# Mutating a minibinder against a CoA-binding protein

Our target was a CoA-binding domain-containing protein from Bacteroidota.

Target sequence: MGKTLIIGASSDTGRYSYLAAQELLAYGHEIELIGRKPDVIFGKKIETQKKDFEDIDTVTLYISDKFQPEYYKYVVSLNPRRVIFNPGTENPEFEELLIQNDIHVEEACTLVMLKTGQY

Starting binder sequence: SEEQKRIIREAFRELQEAADNIDKVIAILKRYIAEHPSLAPRFGAILEVMEELKKAGLHEEEFLKKLFKDIEFQLLDEVERNQ

Predicted complex (target, then binder):
């Protein structure tokens, strides 16, 4: 029953992370949002800092590998059950770190997982 | 089954070739849904995603190519585990 954290959230309706936020809510999932620009979408604040959220079950990444290193310790500290690497965000270094910390890694599209019942 | 894996590989080869044209992608998926009932739920879910991406204008060729690669691996792995 935990929450999904979107890293790379945006209020730009032309971004995959915006659609992901919309669809996660439509499927009944609670979300938290971290992104580059502060805003409010779907009644949730886009945090611009690494807030210490509680009860994060899933982290889904919408930032490319070169922007991920600052999140390594943060994501591990959240201790999610899993981290999802959406297309274009794959990062073997981060994936190995997560595996070493007993966090499940999936290279998958969050939208497809929702539609196929795999989320 | 080996037949399902062959169908999946062929479908995704066609999808990769059509990745620059979302309407061709949609047409390919509809054809495979019609021709292969055992895989129709899987292709149908992908079709729903493609229709949403089209509505949102989020169907850049390079993104679709990466997405198709990931989906193909996931489907082949799923079919292998179920056989």
């Amino acid at each position: 029953m935990g929450k999904t954290l979107i890293i790379g959230a945006s209020s730009d309706t032309g971004r995959y992370s915006y659609l992901a936020a919309q669809e996660l809510l439509a499927y009944g999932h609670e979300i938290e949002l971290i992104g580059r620009k502060p805003d409010v979408i779907f009644g949730k604040k886009i945090e611009t800092q690494k807030k210490d959220f509680e009860d994060i079950d899933t982290v889904t990444l919408y930032i490319s590998d070169k922007f991920q290193p600052e999140y390594y310790k943060y994501v591990v500290s959240l201790n999610p059950r899993r981290v999802i690497f959406n297309p274009g965000t794959e990062n073997p270094e981060f994936e190995e770190l997560l595996i070493q910390n007993d966090i499940h890694v999936e290279e998958a599209c969050t939208l497809v997982m929702l539609k196929t019942g795999q989320y | 089954s080996e037949e399902q894996k062959r169908i999946i590989r062929e479908a995704f080869r066609e999808l990769q070739e059509a990745a620059d044209n979302i309407d061709k992608v949609i047409a390919i998926l509809k054809r495979y849904i019609a021709e292969h009932p055992s895989l129709a739920p899987r292709f149908g879910a992908i079709l729903e995603v493609m229709e949403e991406l089209k509505k949102a204008g989020l169907h850049e060729e390079e993104f679709l190519k990466k997405l198709f690669k990931d989906i193909e691996f996931q489907l082949l792995d799923e079919v292998e585990r179920n056989q």

Every structure and binding outcome here was predicted by computer, and none was measured.

## Around the target's Y16

The first mutant carried F63->V, in helix 4 of the binder, and was predicted to bind more weakly than the starting design. F63 had rested against the target's Y16 and P87, and tyrosine and proline rings both make good partners for an aromatic side chain. With valine there, the binder could not be placed on the target with confidence. Presumably the short side chain could not cover the same surface. The starting design remained the current lead.

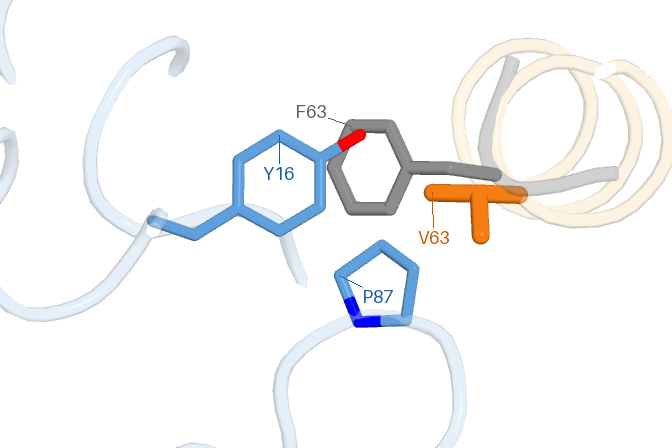
F63->V beside the target's Y16 and P87, with the old side chain in gray, the new one in orange and target residues in blue. Throughout, dashed lines are the polar contacts of just the one model drawn; the text counts only contacts that most of the models share.

Next came L58->N, in the binder loop between helices 3 and 4, and its predicted affinity trailed that of the current lead. L58 had nestled among the target's G14, R15, Y16 and L19, with a hydrogen bond from its backbone to Y16. The mutant gave no reliable bound structure, so we could only infer that a polar amide, which is costly to take out of water, was a poor substitute for leucine. L58 stayed.

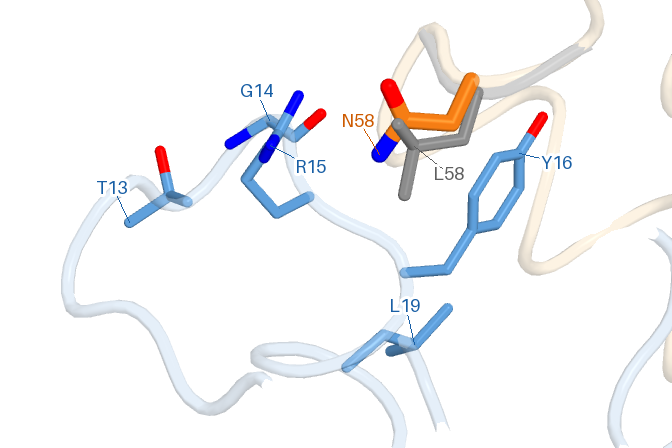
L58->N laid onto the earlier design's pose, with the target's T13, G14, R15, Y16 and L19.

In the same loop, E60->M made predicted binding far weaker. The binder's E60 had only grazed the target's Y16, yet with methionine there was no trustworthy placement of the binder. So slight a contact did not explain so large a loss. The mutation was dropped.

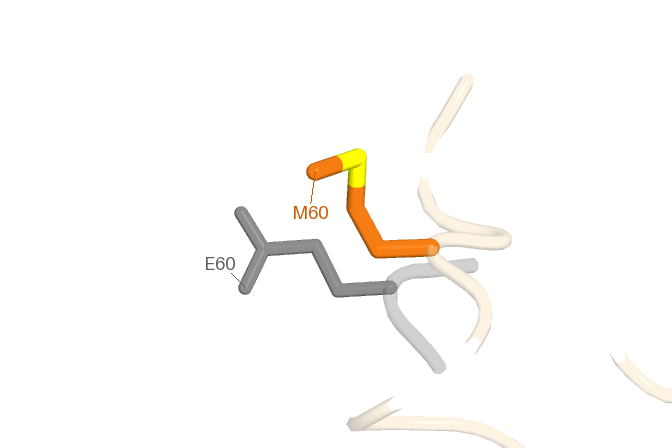
E60->M, with no target residue near enough to be drawn.

## Near the target's E23, E107 and E90

Following E52->L/F73->R, in helices 3 and 4 respectively, the binder was predicted to bind more strongly. Its E52 had formed a salt bridge with the target's K115, but had also sat close to the negative charge of the target's E23. Leucine gave up the bridge, removed that repulsion, and lay against the target's L19 and E23.

Meanwhile, the binder's F73 had made no consistent contact, whereas R73 reached the target's E107 with a salt bridge and a hydrogen bond to its backbone. Both mutations plausibly suited the nearby acidic groups, but they arrived together, so we could not divide the credit. This double mutant became the current lead.

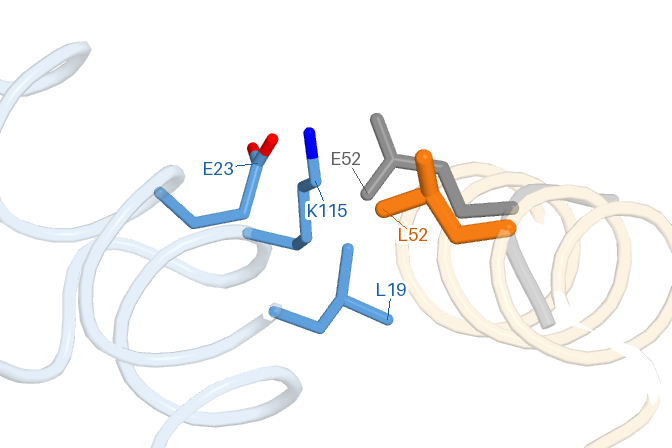
E52->L with the target's L19, E23 and K115.

On that background came D70->T, in helix 4, and the predicted affinity far exceeded that of the current lead. The binder's aspartate had stood near another negative charge, the target's E90. Threonine, neutral and bearing a methyl group, settled against the target's P87 and A108. A turn along the helix, the binder's Q74 now met A108 as well and hydrogen-bonded to the backbone of the target's C109. A reasonable reading was that relieving the repulsion let this stretch of helix sit more snugly. T70 was carried forward.

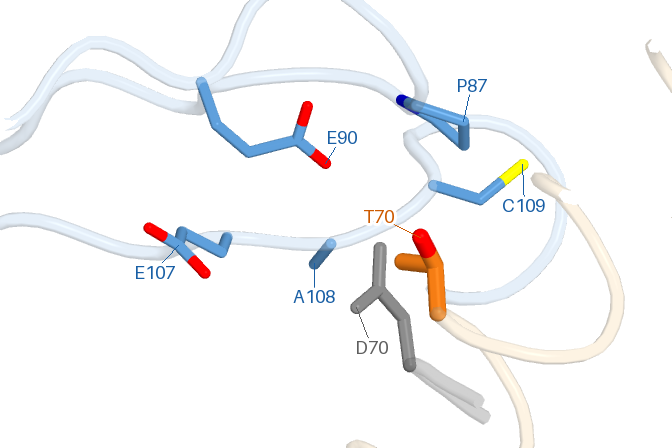
D70->T among the target's P87, E90, E107, A108 and C109.

## Beside the target's T116 and Q118

Further along helix 4, E78->I made predicted binding stronger. The glutamate had merely brushed the target's Q118, while isoleucine packed against both T116 and Q118. Its neighbours joined in: the binder's Q74 gained contact with the target's V112, and its R81 formed a hydrogen bond to Q118. A branched hydrocarbon probably suited these uncharged residues better than a carboxylate had. I78 joined the current lead.

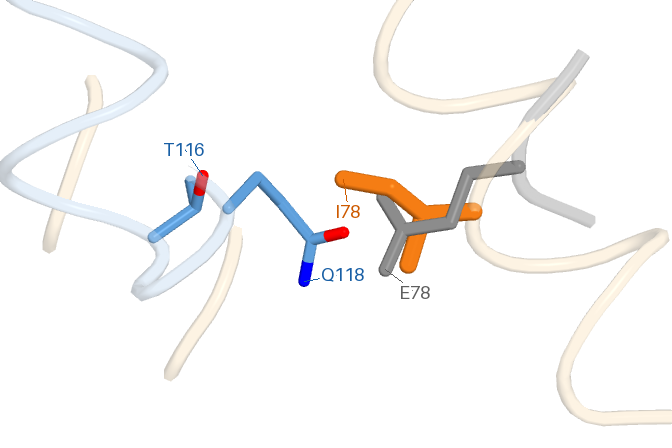
E78->I next to the target's T116 and Q118.

## The target's G14 to L19 stretch

Back in the loop, following L58->F, the binder was predicted to bind more weakly. Where leucine had touched the target's G14, R15, Y16 and L19, phenylalanine kept only its packing with Y16, and the backbone hydrogen bond was gone. Being hydrophobic was apparently not enough here, and the rigid ring may have been too bulky. The current lead kept its leucine.

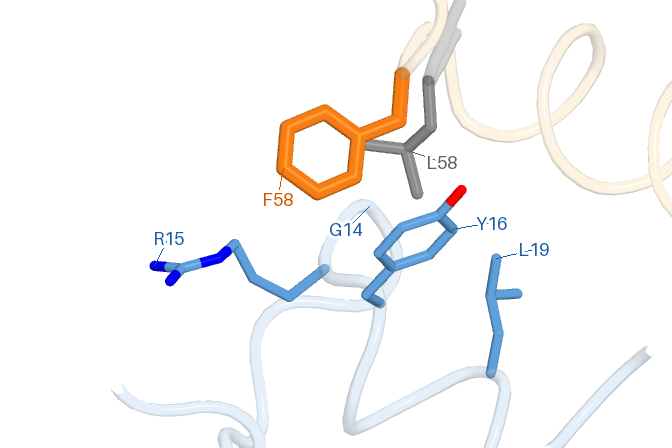
L58->F with the target's G14, R15, Y16 and L19.

The predicted affinity conferred by F63->Y, in helix 4, roughly equalled that of the current lead. Tyrosine lay against the target's Y16 and P87 just as phenylalanine had, and its hydroxyl brought no evident benefit. Set beside the earlier valine, this suggested that the ring was what mattered. F63 was retained.

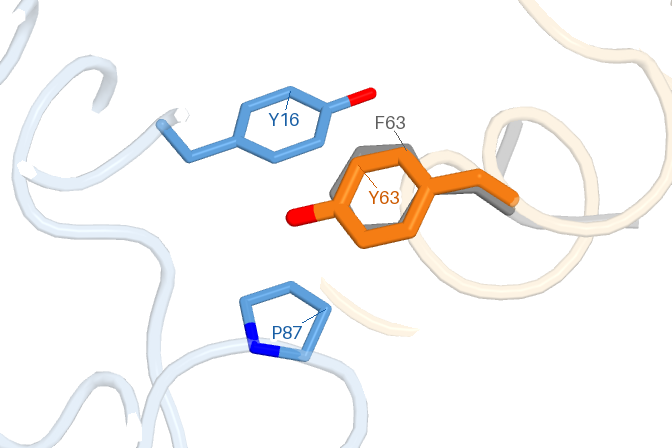
F63->Y beside the target's Y16 and P87.

The loop mutation E60->D made essentially no difference to predicted binding, and it was not adopted. Neither acid held a lasting contact with the target. Given the methionine result in the starting design, an acidic or simply polar residue might have helped the binder's own loop, though the contacts could not tell us.

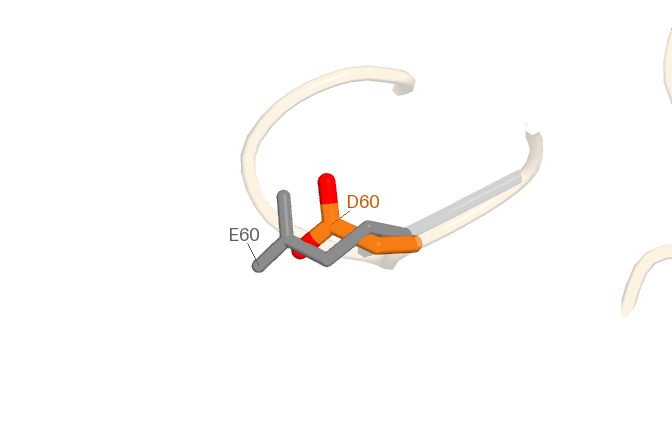
E60->D, with no target residue close enough to appear.

## Around the target's P87 and A108

Following T70->S, in helix 4, the binder was predicted to bind more weakly. Threonine had sat against the target's P87 and A108, but serine only skimmed P87, E107, A108 and C109. Serine is essentially threonine without its methyl group, so the comparison suggested that losing the original negative charge was only part of the story, and that the methyl's packing counted too. T70 stayed.

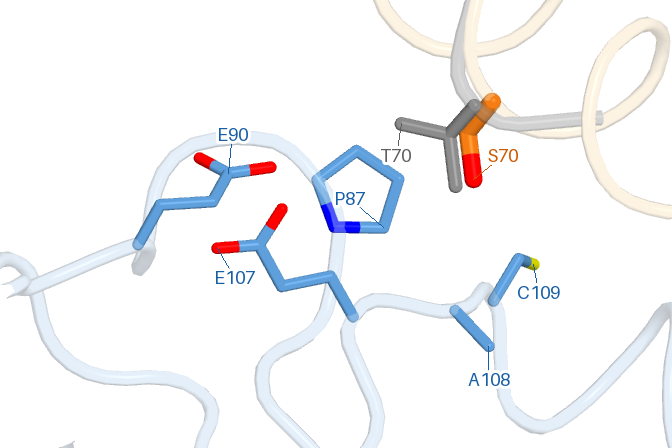
T70->S among the target's P87, E90, E107, A108 and C109.

With E48->R/T70->Y, in helices 3 and 4, the predicted affinity fell far behind that of the current lead. The binder's E48 had leaned on the target's K115 and formed a salt bridge with it. In the mutant, the whole binder sat differently. R48 paired with the target's E107, and Y70, instead of meeting P87 and A108, lay against the target's G14, R15, Y16 and L19 and hydrogen-bonded to the backbone of T13.

Arginine might have been repelled by K115, or tyrosine might have been too large for threonine's place, and this mutant could not separate the two. The new contacts evidently did not make up for the old arrangement, and neither mutation was kept.

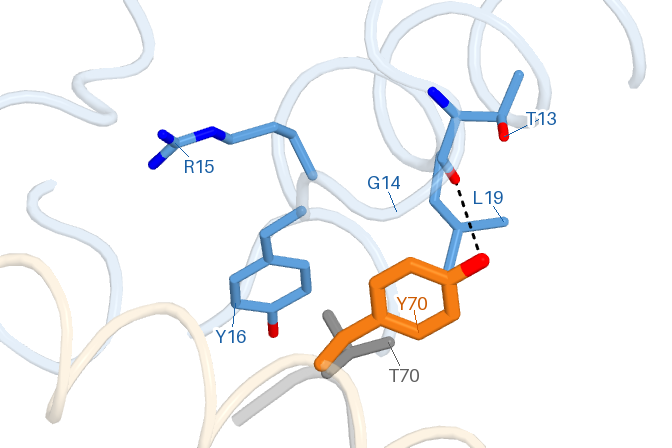
T70->Y, with the old binder laid onto the new pose, near the target's T13, G14, R15, Y16 and L19.

## Along the target's L111 to Q118 stretch

In helix 3, R42->L made predicted binding stronger. The arginine had made only glancing contact with the target's T116 and Q118, and the leucine only glancing contact with T116. The contacts therefore offered no real explanation for the gain. This mutant became the current lead.

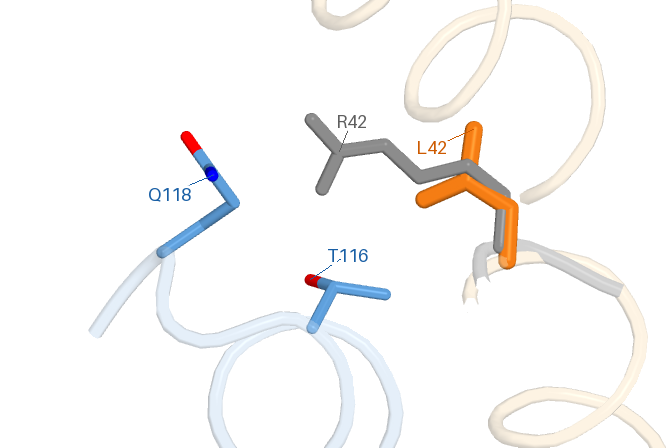
R42->L near the target's T116 and Q118.

Following A45->E/L52->F, both in helix 3, the binder was predicted to bind far more weakly. Its small A45 had fitted against the target's K115 and T116, whereas glutamate touched only K115. At binder position 52, leucine's contact with the target's E23 gave way to phenylalanine's with K115.

The effects spread. The binder's V49 lost the target's L111 and V112, and its R73 lost the salt bridge to E107, although its L67 gained the target's P87. Larger side chains may have wedged helix 3 away from the target's helix, but neither mutation could be blamed alone. Both were discarded.

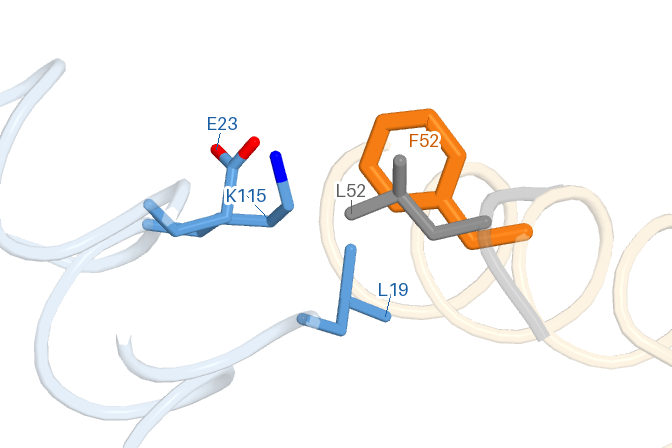
L52->F, from the A45->E/L52->F mutant, with the target's L19, E23 and K115.

The predicted affinity conferred by L52->F/I78->H, in helices 3 and 4, also trailed the current lead's by a wide margin. This time F52 lay against the target's L19 rather than E23. H78 touched and hydrogen-bonded to the target's Q118, but lacked isoleucine's contact with T116. The binder's R81 lost its own hydrogen bond to Q118, and its V49 again lost V112, while its R73 gained a hydrogen bond to the backbone of the target's E107.

Phenylalanine at 52 was common to both of these mutants, which made it a suspect, but it was never tested alone. The current lead was unchanged.

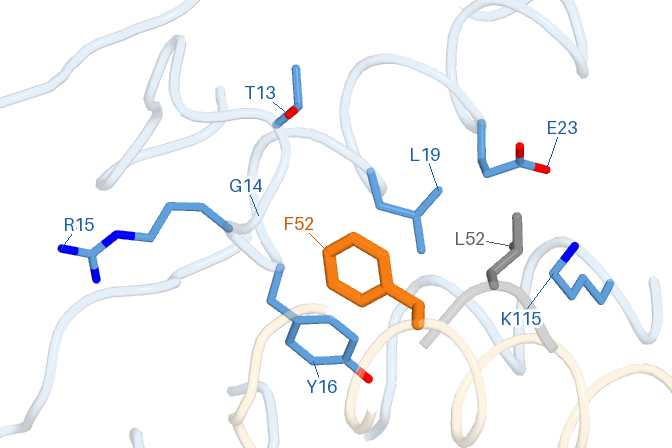
L52->F, from the L52->F/I78->H mutant, with target residues including Y16, L19, E23 and K115.

In helix 4, I71->W/R81->H left predicted binding about the same. Tryptophan kept isoleucine's contact with the target's V112 and added C109, while the binder's L67 shifted from C109 to the target's Y16 and P87. Histidine at 81 lost the hydrogen bond to the target's Q118 and found no stable partner. A gain and a loss may have cancelled, or neither may have mattered much. The pair was not carried forward.

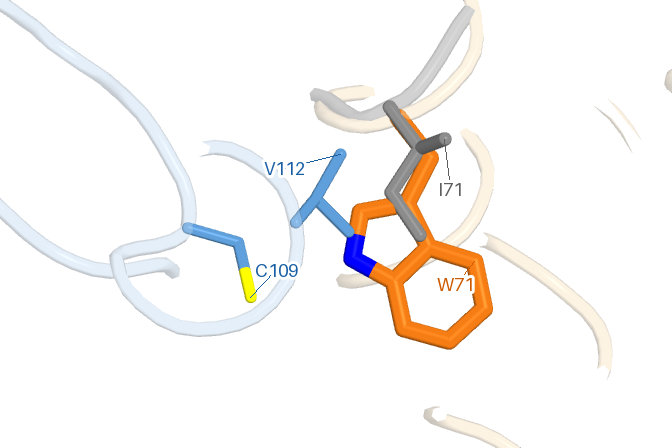
I71->W beside the target's C109 and V112.

## At the target's G14 and R15

Following L58->V, in the loop, the binder was predicted to bind about as strongly as before. In the current lead, leucine by now touched only the target's G14 and R15, and valine kept G14. A smaller aliphatic residue thus seemed acceptable where asparagine and phenylalanine had not been, although those were tried in earlier backgrounds. L58 stayed.

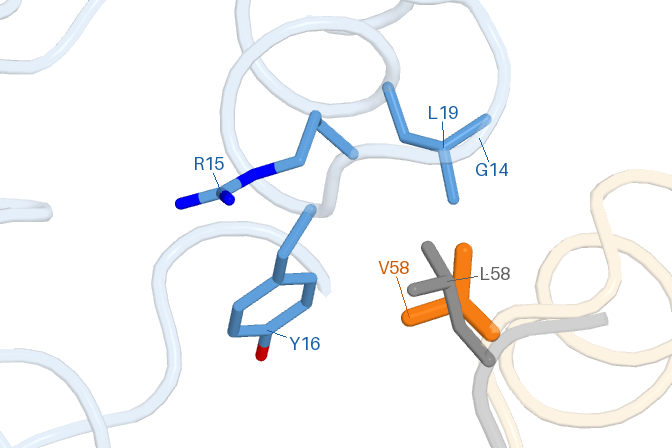
L58->V with the target's G14, R15, Y16 and L19.

## The interface as a whole

The best design overall carried R42->L/E52->L/D70->T/F73->R/E78->I. It was predicted to bind far more strongly than the starting design, and its interface was modelled with confidence.

Final binder sequence: SEEQKRIIREAFRELQEAADNIDKVIAILKRYIAEHPSLAPLFGAILEVMELLKKAGLHEEEFLKKLFKTIERQLLDIVERNQ

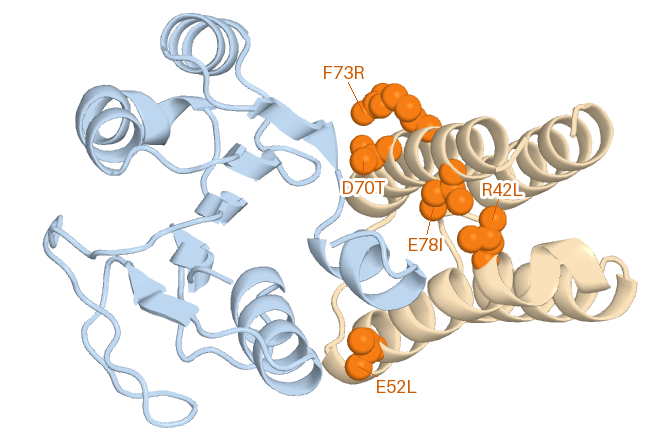
The whole final complex, with the target in pale blue, the binder in pale orange and the side chains that differ from the start as orange spheres.

So what did this target want from a binder? On helix 4, the predictions most clearly favored a compact, neutral side chain at 70, against the target's P87 and A108, where threonine outdid both aspartate and serine. They also favored an aromatic ring at 63 against the target's Y16, and isoleucine at 78 against T116 and Q118. In between, the binder's Q74 hydrogen-bonded to the backbone of the target's C109, and its R73 paired with E107.

On helix 3, the predictions favored leucine at 52, tested only together with R73, and leucine at 42, for reasons that stayed unclear. The best design also kept a small A45, an acidic E48 and an aliphatic V49 around the target's K115. In the binder's loop, leucine or valine served at 58, and either acid at 60.

As for what to avoid, the predictions argued against acidic side chains close to the target's E90 and perhaps E23. They also went against valine at binder position 63, asparagine or phenylalanine at 58, and methionine at 60. Less certainly, because these came only in pairs, they disfavored bulkier residues at 45, 52 and 70, a positive charge at 48, and histidine at 78.